Biochemist: Our target is the polymerase nucleotidyl transferase domain-containing protein from Alphaproteobacteria, possibly just one domain of it. Its sequence is: MTRDEVVAALRLHAELFTRFGVKGASLFGSVVRDEAKPMSDVDLMVEFLPGQPGGLFRYVELKHALEGVLGRPVDLITKNNIKPRLKERILAECLPVFGDEVCEA
The binder is a nanobody of 118 residues, numbered straight along the chain. The starting design is: EVQLQESGGGLVQAGGSLRLSCAASGSISDYFLAGWYRQAPGKQREVVAVIDSGGTTEYVDSVKGRFTISRDNAKNTVYLQMNSLKPEDTAVYYCNVIKDIGGGSSEWGKGTLVTVSS

A model of the two together, with the target as the first chain:
Amino acid sequence: MTRDEVVAALRLHAELFTRFGVKGASLFGSVVRDEAKPMSDVDLMVEFLPGQPGGLFRYVELKHALEGVLGRPVDLITKNNIKPRLKERILAECLPVFGDEVCEA
Amino acid sequence: EVQLQESGGGLVQAGGSLRLSCAASGSISDYFLAGWYRQAPGKQREVVAVIDSGGTTEYVDSVKGRFTISRDNAKNTVYLQMNSLKPEDTAVYYCNVIKDIGGGSSEWGKGTLVTVSS
């Protein structure tokens, strides 16, 4: 999938983000650079509303639902758990796809 | 990346027990989640049980009280103890680990078949 196809698919299924309590979501990595290979994961950063997603099961369900929408593995990370060494790369490549801005530090 | 090999499946009568093992080719101590999944014939793969790095567990309602997930980081192994098995538990069981930050998840393995006869 191209960057534009991934963005379109995620926006078409935006109800997944709402259902799982996602405040905002952004793509990053090779999909944003249009360098994704056929086997590349889709890198997606999310921020949850307070108290969401409401358990480990719902986190896994969100990840797998996104994989179903995209037909590709999804590397799902949370904004609150970003390791410092990854932060600069993520901000440089960040493309918002849902909700509130999460690309800001 | 980490390769996973499921084992421990087999044919068992209803009410019986099985212990599934998921051996990893590398360390699983840094992974955010480890989980067991199952796929019954004609159905989609569903999550059954998960365990996080701190030992917090969660189960699908249909297996609560009967199944127990655990992990042994020293052995790089995830377990699923299945008690009081029912015919509806018949499925191929898969394990998977999920890295949280900036990493990938494991590939899906071949799984291990569990058949529960009445």
How does it sit on the target?

Structural biologist: The model doesn't settle on one placement, so none of its starting contacts can be trusted. Everything here, structures and rankings alike, is computed; no experiment stands behind it. The starting design is our first reference.

Biochemist: Trial 1 makes two mutations, Y59L in CDR2 and I101M in CDR3. Both swap one largely hydrophobic side chain for another. What happens?

Structural biologist: The pair is predicted to bind about as well as the reference, which stays. L59 only grazes the target's F57, and M101 only grazes its I77. With no reliable earlier contacts to compare, the model can't say what either swap changes.

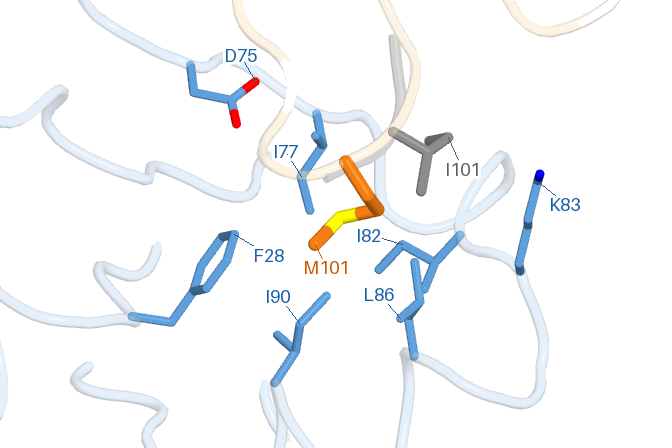
Close-up of I101M in trial 1, old side chain gray, new one orange, and target residues including I77, K83 and L86 blue. Dashes in these pictures mark polar contacts in a single prediction; the discussion ignores those that don't recur across predictions.

Biochemist: Trial 2 combines E58M in CDR2 with G102D in CDR3. One removes a negative charge and the other adds one. How does it fare?

Structural biologist: It is a poorer predicted binder, so the reference holds. Neither the old nor the new residues have a dependable placement, so the contacts don't explain the drop.

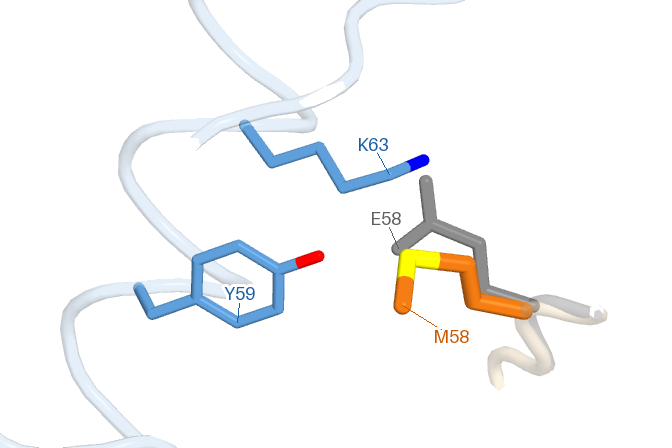
Close-up of E58M in trial 2, with the target's Y59 and K63 and the old binder laid onto the new pose.

Biochemist: Trial 3 is a single mutation, I101D, putting an acid where CDR3 had a greasy side chain. Does the target accept it?

Structural biologist: Yes, it comes out ahead in the prediction, and I101D is carried into the new reference. D101 makes light contact with the target's R85 and L86. An acid near the basic R85 is plausibly more at home than isoleucine, though contacts this thin are weak evidence.

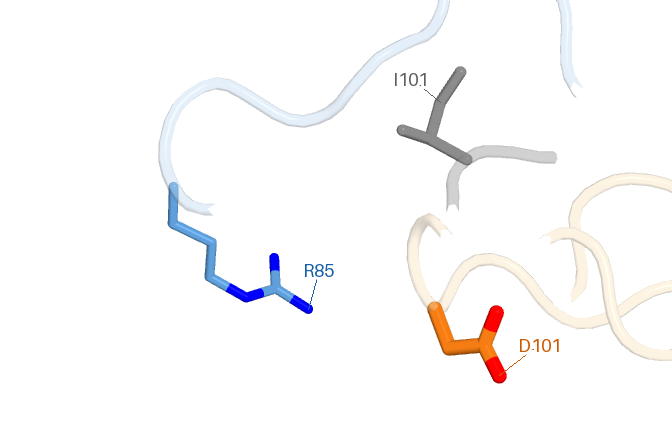
Close-up of I101D in trial 3, with the target's R85 and the old binder laid onto the new pose.

Biochemist: Trial 4 changes two neighbouring CDR3 glycines, G103V and G104S. Both gain a side chain and lose some backbone freedom. What is the effect?

Structural biologist: Predicted affinity is essentially unchanged, and the reference stays. Both glycines lightly touch the strand around D75 and I77; V103 and S104 keep only D75. D101 now rests against L86, but S106 loses its hydrogen bond to K63 and W108 its contact with H64. These gains and losses may roughly cancel.

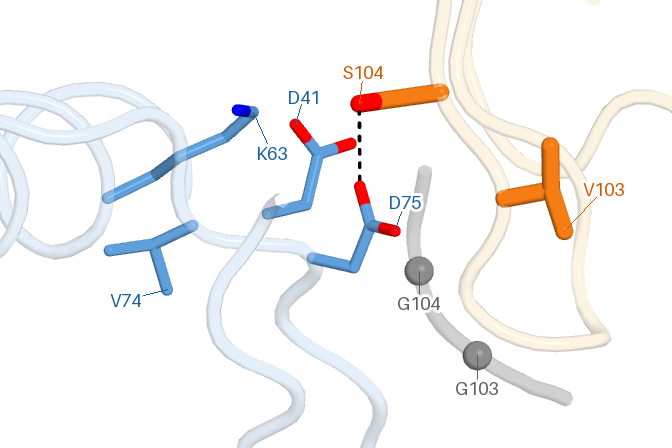
Close-up of G103V and G104S in trial 4, with the target's D41, K63, V74 and D75 and the old binder laid onto the new pose.

Biochemist: Trial 5 pairs F32Y in CDR1 with D100N in CDR3. The first adds a hydroxyl, the second removes a charge. And the outcome?

Structural biologist: It is a far better predicted binder, and both mutations enter the reference. Residue 32 stacks against the target's Y59 before and after. The visible change is in CDR3: the backbone of N100 hydrogen-bonds to the backbone of T78, its side chain region sits against N81, and D101 gains a backbone bond and close contact with K83. K99 also lies near K83, an unfavourable pairing of like charges. The firmer CDR3 contacts probably help, but the trial can't divide credit between the mutations.

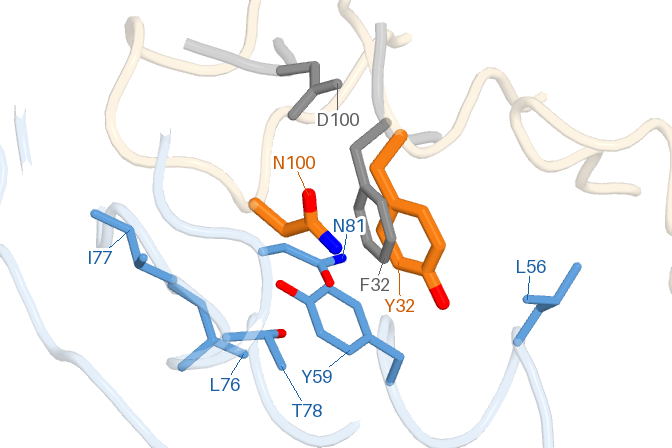
Close-up of F32Y and D100N in trial 5, with the target's Y59, T78 and N81 among the residues drawn and the old binder laid onto the new pose.

Biochemist: Trial 6 works on the same stretch with N100D and D101Y, returning an acid to 100 and placing a large aromatic at 101. Does the loop hold?

Structural biologist: No, predicted affinity is far lower, and the reference stays. Both backbone bonds, to T78 and K83, disappear. D100 and Y101 make only loose contacts, and Y32 leaves the target's Y59. Tyrosine's bulk may push the loop away, but either mutation could be responsible.

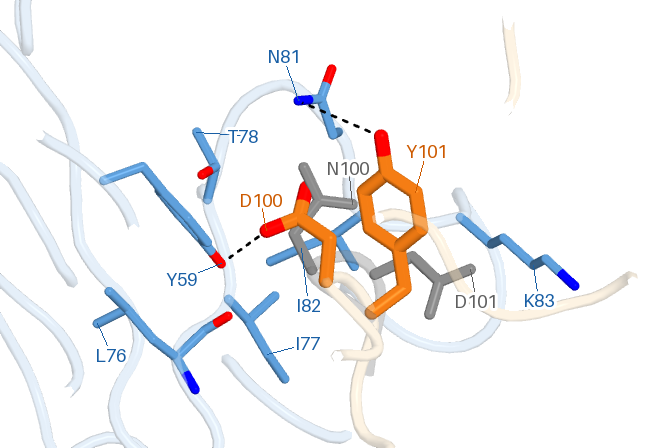
Close-up of N100D and D101Y in trial 6, with the target's Y59, T78, N81 and K83 among the residues drawn.

Biochemist: Trial 7 isolates position 101 with D101S, a smaller, uncharged side chain. What does that do?

Structural biologist: It is expected to hurt, so the reference stands. D101 lies against K83 and bonds to it through the backbone; S101 loses both and just brushes I77 and L86. Losing the hold on K83 is the likely reason.

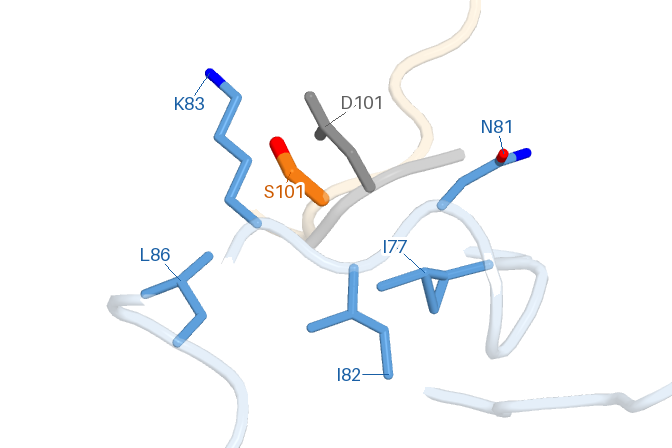
Close-up of D101S in trial 7, with the target's I77, N81, I82, K83 and L86.

Biochemist: Trial 8 also removes the charge at 101, this time with D101N, and adds D30E in CDR1, which keeps its charge but lengthens the side chain. Where does it land?

Structural biologist: Level with the reference, which isn't replaced. E30 keeps the salt bridge that D30 makes with K83, and N101 keeps both the backbone bond and the close contact with K83. So holding K83 seems to matter more at 101 than carrying a negative charge.

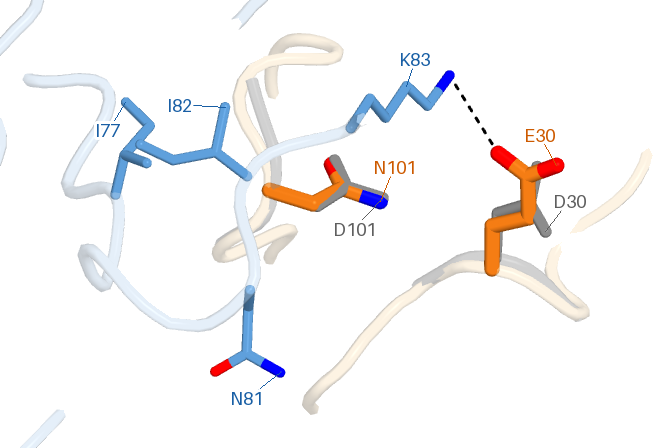
Close-up of D30E and D101N in trial 8, with the target's I77, N81, I82 and K83.

Biochemist: Trial 9 is E58R alone, reversing the charge in CDR2. What is E58 doing, and can arginine take over?

Structural biologist: The change comes out far behind in the prediction, and the reference stays. The side chain of E58 hydrogen-bonds to the backbone of L56 and F57 and lies along G55, L56 and F57. With R58, the model no longer finds a dependable placement. Arginine, longer and oppositely charged, probably can't replace those bonds.

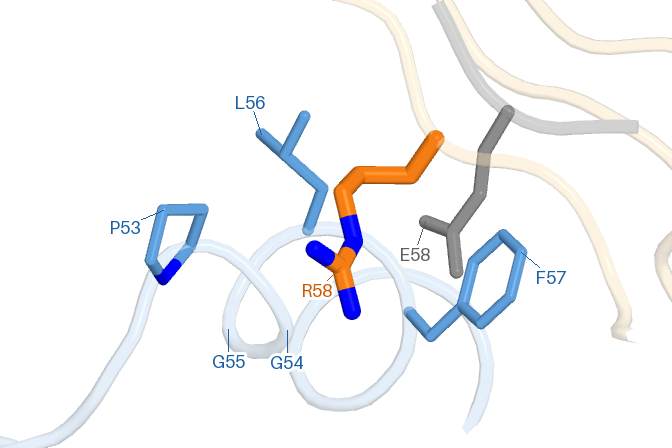
Close-up of E58R in trial 9, with the target's P53, G54, G55, L56 and F57.

Biochemist: Trial 10 makes CDR3 greasier with N100V and G102F. There are hydrophobic residues nearby, so do they reward it?

Structural biologist: It is a much poorer predicted binder, and the reference is kept. V100 does reach Y59 and F102 does cover L86. But the backbone bonds to T78 and K83 are gone, and so is Y32's stacking on Y59. The added greasy contact apparently doesn't repay that loss, whichever mutation causes it.

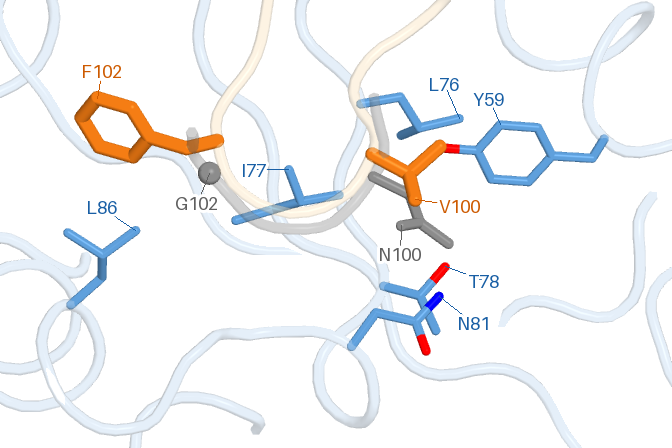
Close-up of N100V and G102F in trial 10, with the target's Y59, T78, N81 and L86 among the residues drawn.

Biochemist: Trial 11 moves to the other loops, with Y32L in CDR1 and V50T in CDR2. One loses an aromatic ring, the other becomes more polar. Result?

Structural biologist: Predicted affinity falls a long way, leaving the reference in place. Y32 stacks on Y59 and V50 sits on L56 and F57; the variant has no reliable placement at all. Losing aromatic and greasy contact together fits the result, but the two effects can't be separated.

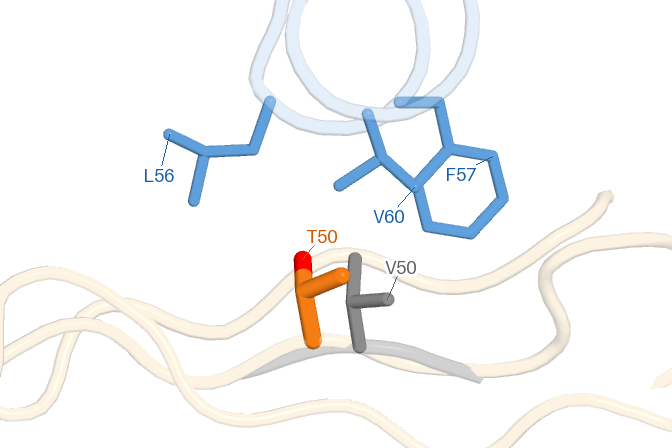
Close-up of V50T in trial 11, with the target's L56, F57 and V60.

Biochemist: Trial 12 removes a side chain with Y59G in CDR2 and adds one with G102Y in CDR3. How does that balance?

Structural biologist: Badly: it is expected to hurt a great deal, and the reference remains. Position 59 only skims F57 either way. Y102 gains contact with F28, D43 and L86, yet D101 lets go of K83. A bulky residue at 102 may shift the loop, though Y59G isn't ruled out as a cause.

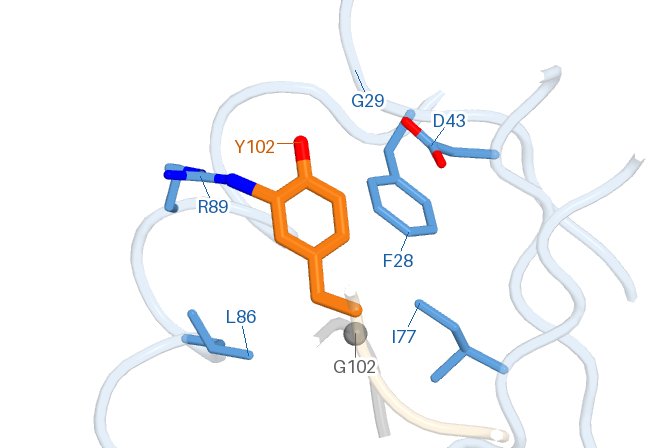
Close-up of G102Y in trial 12, with the target's F28, G29, D43, I77, L86 and R89.

Biochemist: Trial 13 joins L33T in CDR1 with G103R in CDR3. Arginine could meet some acids here. Does it?

Structural biologist: It does, but the variant is still a far poorer predicted binder, and the reference stays. R103 forms salt bridges with D43 and D75. Meanwhile T33 has only faint contact with L56, where L33 sits snugly, Y37 leaves the target's V60, and N100 loses its backbone bond to T78. The new charge pairs don't seem to make up for those losses.

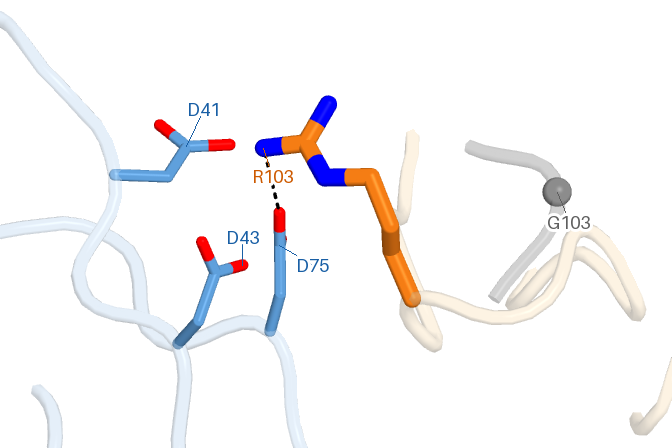
Close-up of G103R in trial 13, with the target's D41, D43 and D75 and the old binder laid onto the new pose.

Biochemist: Trial 14 brings V50Y in CDR2, a much larger aromatic, and K99R in CDR3, which keeps the positive charge. What now?

Structural biologist: This one is a better predicted binder, and both mutations join the reference. Y50 covers L56, F57 and V60, where V50 reaches only the first two. Two lesser contacts go: Y37 with the target's V60, and the binder's own V60 with F57. R99 still sits near K83 with like charge. The broader aromatic surface is the likelier source of the gain, but K99R hasn't been tested alone.

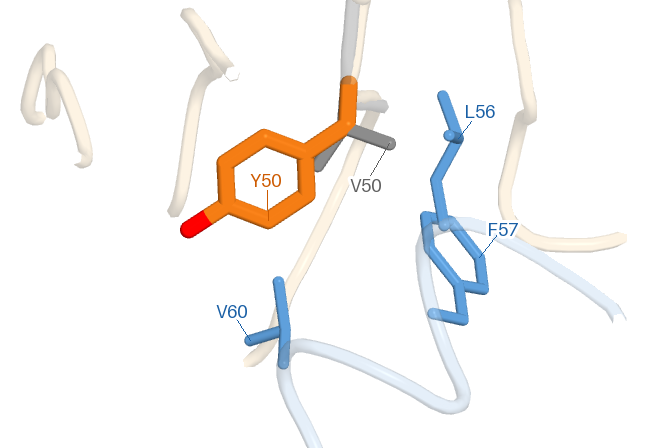
Close-up of V50Y in trial 14, with the target's L56, F57 and V60.

Biochemist: Trial 15 changes that new tyrosine with Y50R, alongside N100Y. Can the interface absorb both?

Structural biologist: No, it comes out far behind in the prediction, and the reference holds. Y50 gives up its greasy patch, and N100 its bonds to T78 and its contact with N81. No dependable placement remains. A charged side chain suits L56, F57 and V60 poorly, but N100Y may matter as much.

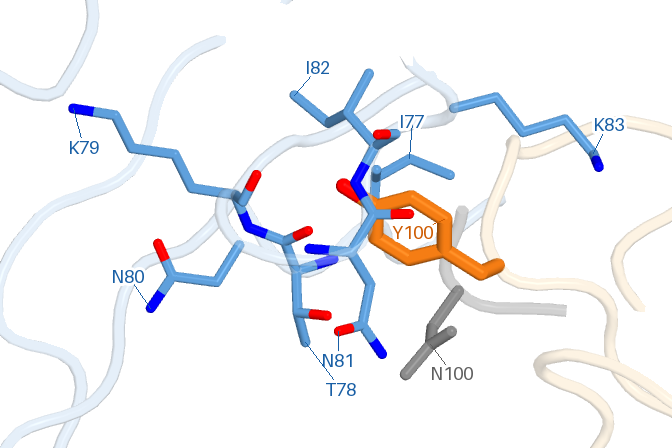
Close-up of N100Y in trial 15, with the target's T78, N81 and K83 among the residues drawn and the variant laid onto the earlier design's pose.

Biochemist: Trial 16 tries the same two positions with Y50T and N100R. A small polar residue and a long basic one: any different?

Structural biologist: Predicted affinity is again far lower, so the reference from trial 14 stands. The placement is lost once more, along with the contacts of Y50 and N100. Threonine offers much less surface to the greasy patch, which may contribute, but the pair can't be split.

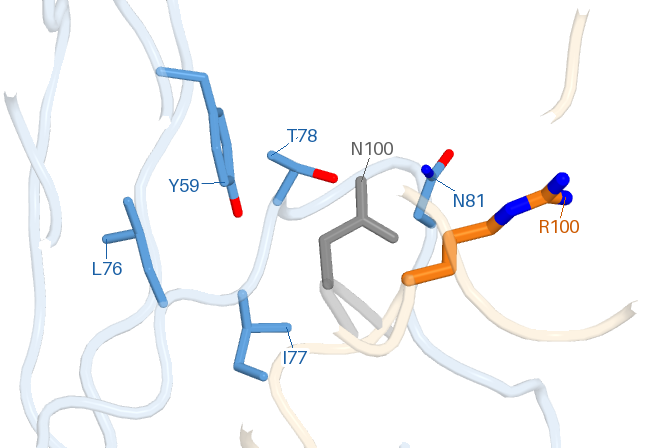
Close-up of N100R in trial 16, with the target's Y59, L76, I77, T78 and N81 and the variant laid onto the earlier design's pose.

Biochemist: So which design finishes on top?

Structural biologist: The one from trial 14, carrying F32Y, V50Y, K99R, D100N and I101D. It is a far better predicted binder than the starting design, and its modelled placement is now a confident one. The final sequence is: EVQLQESGGGLVQAGGSLRLSCAASGSISDYYLAGWYRQAPGKQREVVAYIDSGGTTEYVDSVKGRFTISRDNAKNTVYLQMNSLKPEDTAVYYCNVIRNDGGGSSEWGKGTLVTVSS

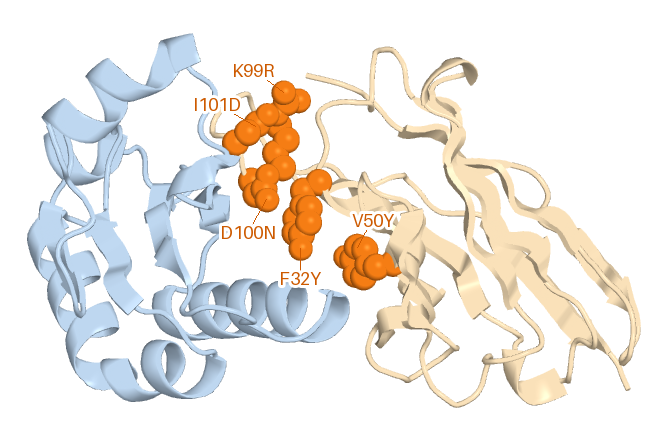
The whole final complex, target pale blue and binder pale orange, with the side chains that differ from the start as orange spheres.

Biochemist: What, then, does this target want from a binder?

Structural biologist: The predictions favor three things. First, a greasy, partly aromatic surface over the target's L56, F57 and V60: Y50 and L33 supply it, with V47 helping, while Y32 stacks on Y59. Second, E58, whose side chain bonds to the backbone of L56 and F57; arginine there fails on its own. Third, a CDR3 that runs close to T78 and K83. Asparagine at 100 is the best choice seen, since aspartate, valine, tyrosine and arginine all appear in losing pairs. At 101, aspartate or asparagine keeps hold of K83, and serine doesn't. An acid at 30 adds a salt bridge to K83.

Biochemist: And what should a designer avoid?

Structural biologist: Polar or charged replacements at 50, and bulky aromatics at 102, look risky, though each was tried only alongside another mutation. New contacts, even salt bridges, are a poor trade if the CDR3 backbone bonds are lost. The positive charge at 99, close to K83, remains a possible weak spot; a neutral residue there is untested.